# Nanobody substitutions against a PEP-CTERM/exosortase A-associated glycosyltransferase

The target is a bacterial protein of the PEP-CTERM/exosortase A-associated glycosyltransferase family.

Target sequence, possibly a single domain: MADYQCTLGGNRVDFNDDPRVHEAPEFYCLDPELWQPEIAIPEQQLLPRLPEGGVRLYHSVGHRDERTRSDGVNIKSSHLYLPLIERLRGEGMVLELIEPTGIPNKEVRFLQVQADIFLDMLTYGWFGANIREAMMLGKPVICFIRPEWLESVREELPDYAEELPVVSATPQTVESVLRDLIAHPQKRREIGRRSREFALKWHSASAGGKRFDAIYRALLAGDPLLRHRN

Starting nanobody, numbered sequentially rather than by an antibody scheme: QVQLQESGGGLVQAGGSLRLSCVASGRSFLLYDFVWFRQAPGKERKFVAAIKDDGTNYAESVKGRFTISRDNAKNTVHLQMNSLKPEDTAVYYCHSQLQYQPRDYWGKGTQVTVSS

The two are predicted to dock like this:
């Protein structure tokens, strides 16, 4: 049953140009009941209320592969975000940073849901599980989306590429993007609404099950899988 | 993801005024920047006015006569056109750009005709 090969991220555009290998960013799925915007937060994980206008930022940092025990996700660009956050604080912005370490995946969602903006990788050009979690929780996410990766996804899933709500930024643009999101809570709420709708459509467990079943039925029928499976 | 419908065009005498409207159907109106373009017969489409979060911008030929504005409650962008001249005769197009994304959308246009 190895008739279908795919990648979850940018590996195809960087390391694998075999046209038989599919872009499949949609195959990491979440339980929308466990990752929902209005989950009950255990009292011991409830964060203090911020002053009016305060903004919570979420930035998760993983381990390098040679030193990683089992956490799996390595989110970088702290060297860009941390000095930027400090400068913005110096200008009088009330910003709180959530940097979780060593927290089990299901427990981390209680911290994630309390964040206003997720700060993710600015250099790779695609995203991992943390961003899918943030979108399912209805949160705006800053992450570099590389045009080559997005076009590779568009070849397989044009609606996925068209609908993707991630706020793309580079090391050169991230300050202006972050300042804009901090200053505009209505924008954050609207991007968050789009994020939740996107995640429900593409990354819920039921949505993933339907797409996996469609691939399985095509393989049993002997159909070649179309590049544009939308 | 957004459909744009222009209205308010028509025939008007030189020196008169018109108010164009562009109604955006769809979600996330506040995440879009808007631009009016116009196209005279046999000419290329040209910039008229833009409204973005950081302000408005106008073509030199319309400064002081045209005003772009937006009504977020009604999902509508307006172009108030005063002191109209025959050279303002064109099809006027509403154009939207989704912020943070390489996506844009065009309306079908509305005809403005200014007689001398």
């Amino acid at each position: 049953m190895a008739d279908y090969q795919c990648t979850l991220g940018g590996n195809r555009v960087d390391f694998n140009d075999d046209p038989r290998v599919h872009e499949a960013p949609e195959f990491y799925c979440l339980d929308p009941e466990l990752w929902q915007p209005e989950i009950a937060i255990p009292e011991q994980q409830l964060l203090p209320r911020l002053p009016e206008g305060g903004v919570r930022l979420y930035h998760s940092v993983g381990h390098r592969d040679e030193r990683t025990r089992s956490d799996g996700v390595n989110i970088k660009s702290s060297h860009l975000y941390l000095p930027l956050i400090e400068r913005l604080r110096g200008e009088g912005m009330v910003l709180e940073l959530i940097e979780p370490t060593g927290i089990p995946n299901k427990e981390v969602r209680f911290l994630q849901v309390q964040a206003d903006i997720f700060l993710d990788m600015l250099t790779y050009g695609w995203f991992g599980a943390n961003i899918r979690e943030a979108m399912m929780l209805g949160k705006p996410v800053i992450c570099f989306i590389r045009p080559e990766w997005l076009e590779s996804v568009r070849e397989e899933l044009p609606d996925y590429a068209e609908e993707l709500p991630v706020v793309s930024a580079t090391p050169q643009t991230v300050e202006s993007v972050l300042r804009d999101l901090i200053a505009h809570p209505q924008k954050r709420r609207e991007i968050g609404r789009r994020s939740r709708e996107f995640a429900l459509k593409w990354h819920s467990a039921s949505a993933g099950g339907k797409r996996f079943d469609a691939i399985y039925r095509a393989l049993l029928a002997g159909d070649p899988l179309l590049r544009h499976r939308n | 993801q957004v459909q744009l419908q222009e209205s308010g065009g028509g025939l008007v005498q030189a020196g008169g005024s018109l108010r164009l409207s562009c109604v955006a159907s769809g979600r996330s109106f506040l995440l879009y920047d808007f631009v009016w373009f116009r196209q005279a017969p046999g000419k290329e489409r040209k910039f008229v006015a833009a409204i973005k979060d950081d302000g408005t911008n106008y073509a030199e030929s319309v400064k002081g006569r045209f005003t772009i504005s937006r009504d977020n409650a009604k999902n509508t962008v307006h172009l108030q056109m005063n002191s109209l001249k025959p050279e303002d005769t064109a099809v006027y197009y509403c154009h939207s750009q989704l912020q943070y994304q390489p996506r844009d959308y065009w309306g079908k246009g509305t005809q403005v005709t200014v007689s001398s």

Every structure and binding outcome here is a prediction, with no measurement behind it.

## 1. Position 30

Isoleucine in place of Leu30, in the binder's CDR1, gives a predicted gain. The starting design has no reliable placement on the target, whereas this mutant docks with Ile30 against target Gln186. The β-branched side chain may fit this helical surface better. This becomes the baseline.

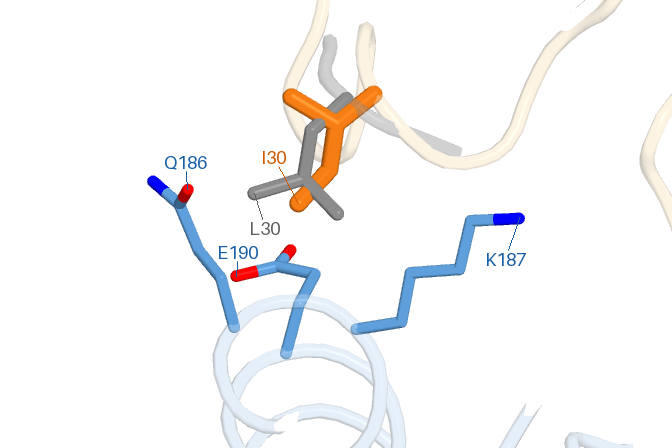
Isoleucine (orange) in place of Leu30 (gray), with target Gln186, Lys187 and Glu190 in blue. These views use one predicted model apiece and draw its polar contacts as dashes; the description keeps to bonds found in a majority of the models.

## 2. Position 101

Leucine in place of Gln101, in CDR3, comes out behind in the prediction. Glutamine hydrogen-bonds to the backbone of target Val166, which a leucine side chain cannot do. The mutant cannot be placed with confidence, so the cause of the loss is uncertain. The baseline stands.

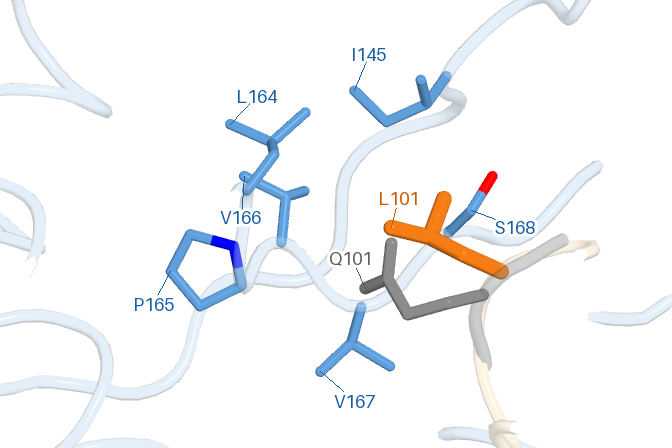
Leucine in place of Gln101, near target Ile145, Leu164 and Val166.

## 3. Position 103

Leucine in place of Arg103, in CDR3, leaves predicted binding about level. Arginine hydrogen-bonds to the backbone of target Glu162 and Leu164 but sits near the target's positive Arg194. Leucine still rests against Glu162 and sheds both the bonds and the repulsion, effects that may cancel. Arg103 stays.

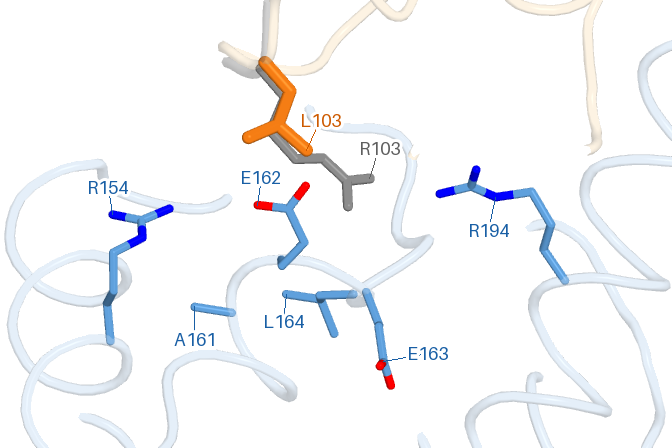
Leucine in place of Arg103, with target Glu162, Leu164 and Arg194.

## 4. Position 31

Tyrosine in place of Leu31, in CDR1, brings a large predicted loss. Leucine nestles against target Lys187, Glu190 and Ile191, and the mutant finds no convincing binding mode. A bulky ring with a polar tip probably fits poorly there, and Leu31 is retained.

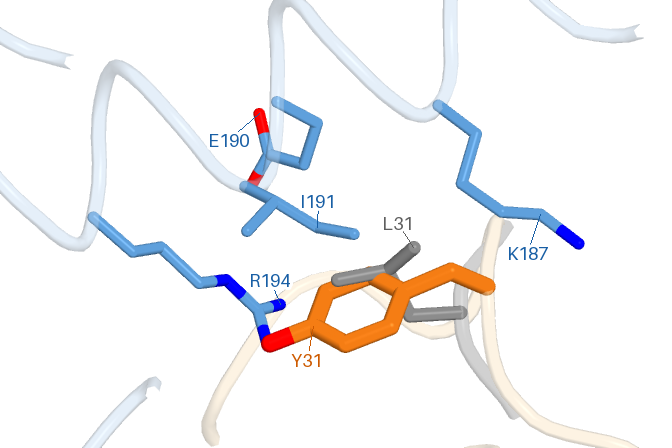
Tyrosine in place of Leu31, beside target Lys187, Glu190 and Ile191.

## 5. Positions 97 and 98

With valine in place of Gln97 and tyrosine in place of Leu98, both in CDR3, the mutant is predicted to bind more tightly. Neither new residue contacts the target consistently; previously, Gln97 had no lasting contact and Leu98 only grazed target Arg194. Elsewhere, binder Gln101 gains a hydrogen bond to the backbone of target Leu164, while binder Arg27 and Tyr100 lose contact with target Arg193 and Val177, respectively.

The benefit may be indirect, through loop shape, and cannot be assigned to either substitution. Both enter the baseline.

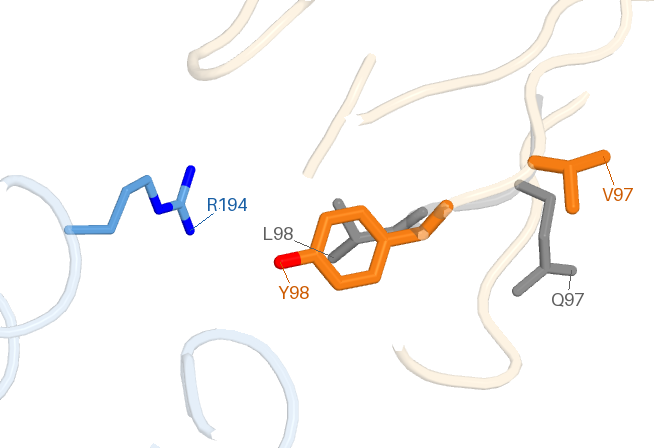
Valine in place of Gln97 and tyrosine in place of Leu98, with target Arg194.

## 6. Position 31

Isoleucine in place of Leu31 is strongly disfavored by the calculation. Leucine's fit against target Lys187, Glu190 and Ile191 gives way to an uncertain placement. Since these isomers share size and hydrophobicity, the position seems sensitive to where the side chain branches. The baseline keeps leucine.

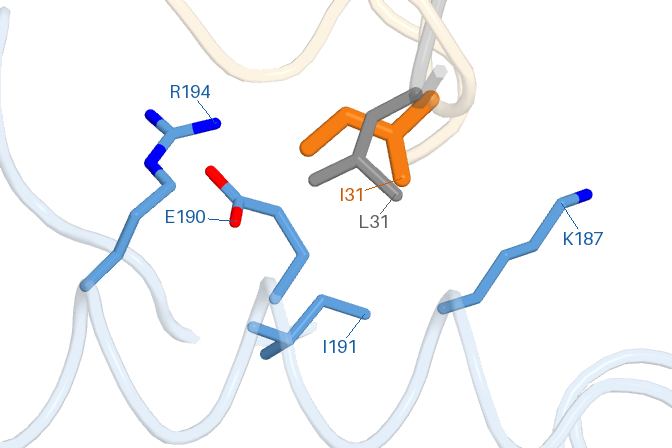
Isoleucine in place of Leu31, beside target Lys187, Glu190 and Ile191.

## 7. Position 99

Tryptophan in place of Gln99, in CDR3, is a predicted loss. A hydrogen bond to target Lys187 is traded for packing against Lys187, Glu190 and Ile191, and the nanobody shifts. Binder Leu31 reaches target Arg194, and binder Asp33 pairs with Lys187 but nears the target's negative Asp180.

Meanwhile, binder Arg27 loses its salt bridge to target Glu197, and binder Ser28 lets go of Glu190. The large ring appears to displace useful CDR1 contacts, and it is not kept.

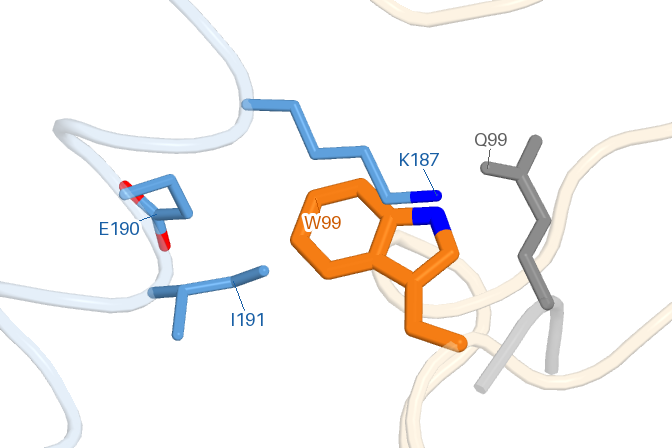
Tryptophan in place of Gln99, with target Lys187, Glu190 and Ile191.

## 8. Position 28

Leucine in place of Ser28, in CDR1, falls far behind in the prediction. Serine lies against target Glu190 and hydrogen-bonds to it, while the mutant has no dependable docking. Leucine lacks the hydroxyl and may also be too large. The baseline is unchanged.

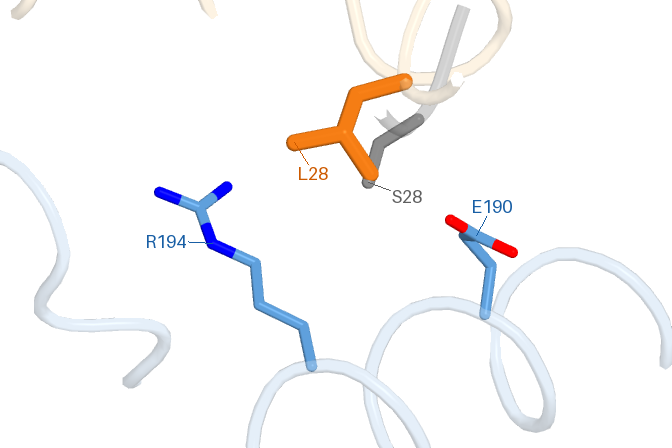
Leucine in place of Ser28, near target Glu190 and Arg194.

## 9. Position 28

With alanine in place of Ser28, the mutant is predicted to bind more weakly. Alanine touches target Glu190 and Arg194 and bonds to Glu190 through its own backbone, and binder Ile30 gains contact with target Lys187. These apparently do not make up for serine's side-chain hydrogen bond. The milder loss than with leucine suggests that both small size and the hydroxyl matter. Ser28 remains.

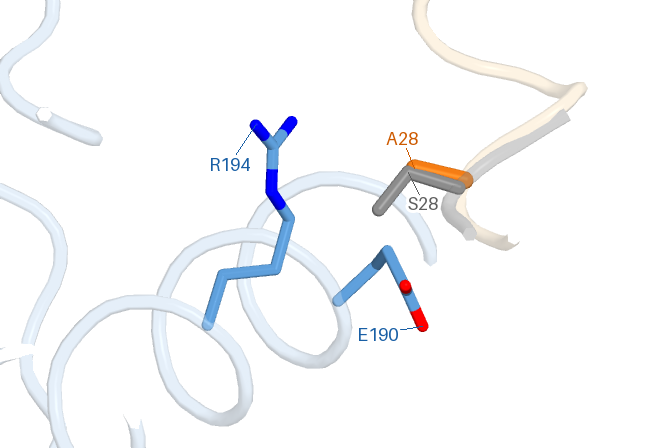
Alanine in place of Ser28, near target Glu190 and Arg194.

## 10. Position 101

Leucine in place of Gln101, now alongside Val97 and Tyr98, comes out ahead in the prediction. Hydrogen bonds to the backbone of target Leu164 and Val166 give way to hydrophobic contact with target Ile145 and Leu164. Binder Pro102 also meets target Leu150, and binder Arg103 gains a bond to the backbone of target Ala161.

The same substitution is disfavored in mutant 2, so its effect depends on the residues at 97 and 98, which may orient the loop toward this nonpolar patch. Leu101 joins the baseline.

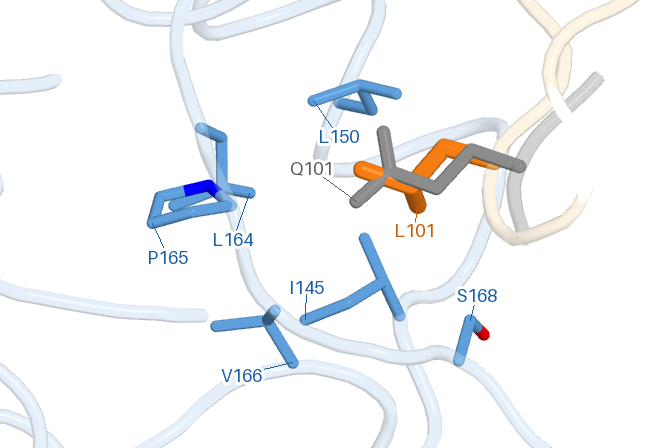
Leucine in place of Gln101, with target Ile145, Leu150 and Leu164.

## 11. Positions 103 and 104

Phenylalanine in place of Arg103 and glutamine in place of Asp104, in CDR3, make little predicted difference. Phenylalanine lies against target Ala161 and Glu162, giving up arginine's bonds to the target backbone and its repulsion with target Arg194. Neither residue at 104 engages the target steadily. Binder Arg27, Ser28 and Tyr98 add contacts with target Arg193, Glu190 and Arg194, respectively. Gains and losses seem to balance, and the pair is not adopted.

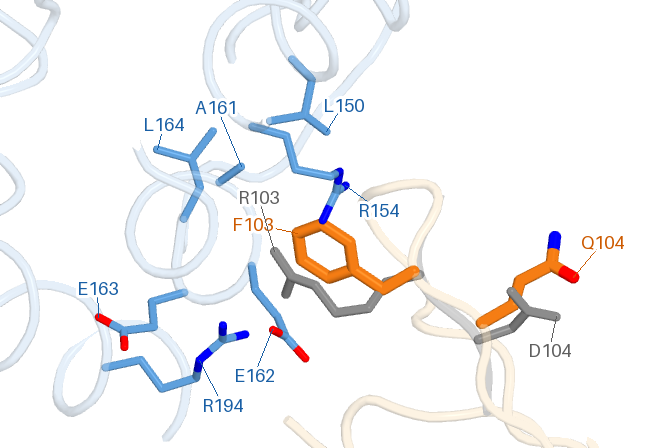
Phenylalanine in place of Arg103 and glutamine in place of Asp104, with target Ala161, Glu162 and Arg194.

## 12. Positions 53 and 105

Serine in place of Asp53 (CDR2) with arginine in place of Tyr105 (CDR3) is disfavored by the calculation. Serine avoids repulsion with target Asp180 but reduces a salt bridge with target Lys187 to a hydrogen bond. Arginine replaces tyrosine's packing and hydrogen bond at target Glu162 with a salt bridge.

Binder Ser28 and Tyr98 gain contacts, but binder Tyr100 loses its bond to Lys187. A looser hold on that lysine or the missing ring could be responsible. Neither substitution is kept.

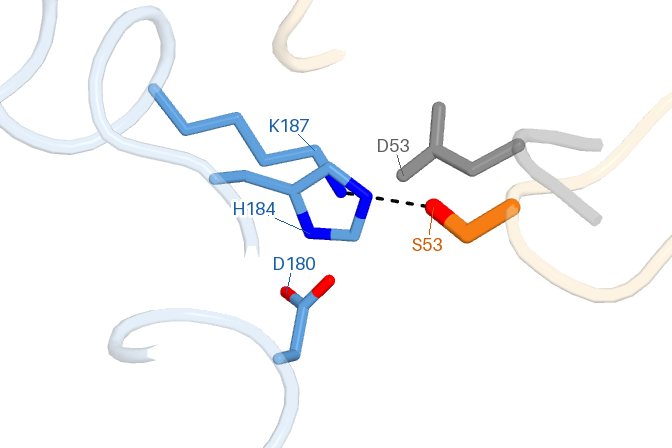
Serine in place of Asp53, with target Asp180, His184 and Lys187.

## 13. Positions 98 and 100

Glutamine in place of Tyr98 and arginine in place of Tyr100, in CDR3, produce a large predicted loss. The mutant has no trustworthy placement. In the baseline, Tyr98 only brushes target Arg194, whereas Tyr100 sits against target Val167, Leu181 and Ile191, pairs backbones with Ser168 and hydrogen-bonds to Asp180 and Lys187. Putting a charge in that partly hydrophobic site is the likelier cause, though it is not tested alone. Both tyrosines stay.

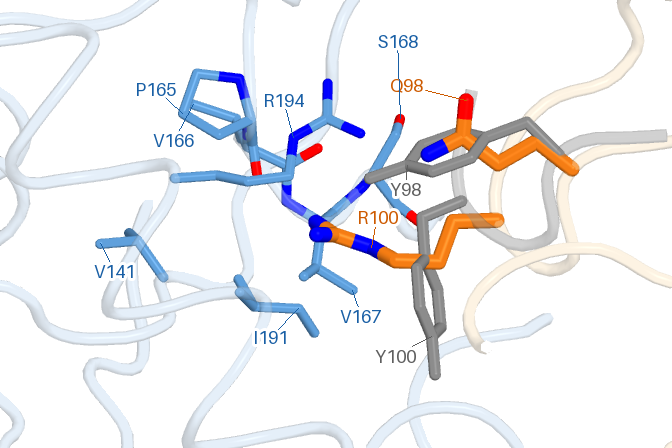
Glutamine in place of Tyr98 and arginine in place of Tyr100, overlaid on the baseline pose, with target Val167, Ser168, Ile191 and Arg194.

## 14. Position 98

Aspartate in place of Tyr98 comes out behind in the prediction. A glancing contact with target Arg194 becomes a salt bridge, and CDR1 adds contacts. However, binder Tyr100 loses its backbone bond to target Ser168, and binder Leu101 leaves target Ile145 and Leu164. The new charge pair may pull CDR3 out of position, and the baseline keeps Tyr98.

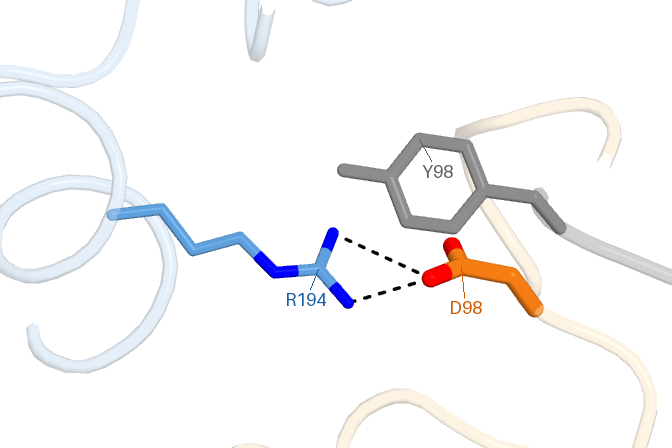
Aspartate in place of Tyr98, with target Arg194.

## What the target wants from a binder

The best design is mutant 10, which carries Ile30, Val97, Tyr98 and Leu101. It has a confidently modelled interface and is far ahead of the start in the prediction.

Final sequence: QVQLQESGGGLVQAGGSLRLSCVASGRSFILYDFVWFRQAPGKERKFVAAIKDDGTNYAESVKGRFTISRDNAKNTVHLQMNSLKPEDTAVYYCHSVYQYLPRDYWGKGTQVTVSS

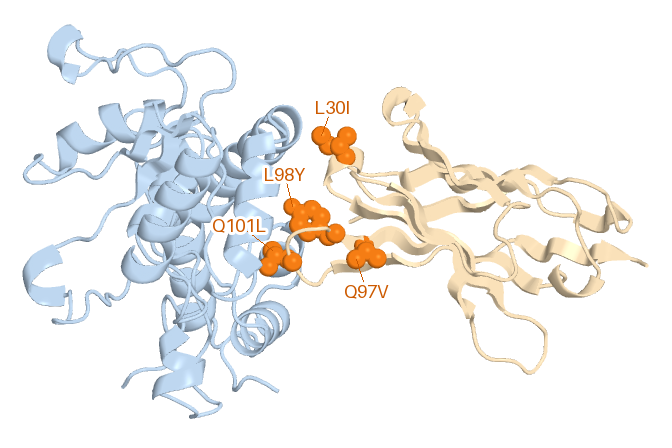
The final complex, with the target pale blue, the binder pale orange and side chains that differ from the start as orange spheres.

In CDR1, the predictions favor a close fit to the target's helical surface from Gln186 to Glu197: a small hydroxyl side chain at 28 for target Glu190 and Arg194, isoleucine at 30 and leucine at 31. Salt bridges join binder Arg27 to target Glu197 and, in CDR2, binder Asp53 to target Lys187.

In CDR3, they favor polar Gln99 for target Lys187, aromatic Tyr100 for both packing and hydrogen bonds, and hydrophobic Leu101 for target Ile145 and Leu164, the last only with the Val97 and Tyr98 pair present. Binder Pro102 meets target Leu150, and binder Tyr105 meets target Glu162. Position 103 accepts arginine, leucine or phenylalanine in the settings tried.

The calculations argue against bulk at 28 or 99, removing the hydroxyl at 28, a ring or β-branch at 31, and new salt bridges that cost the contacts of Tyr100 and Leu101.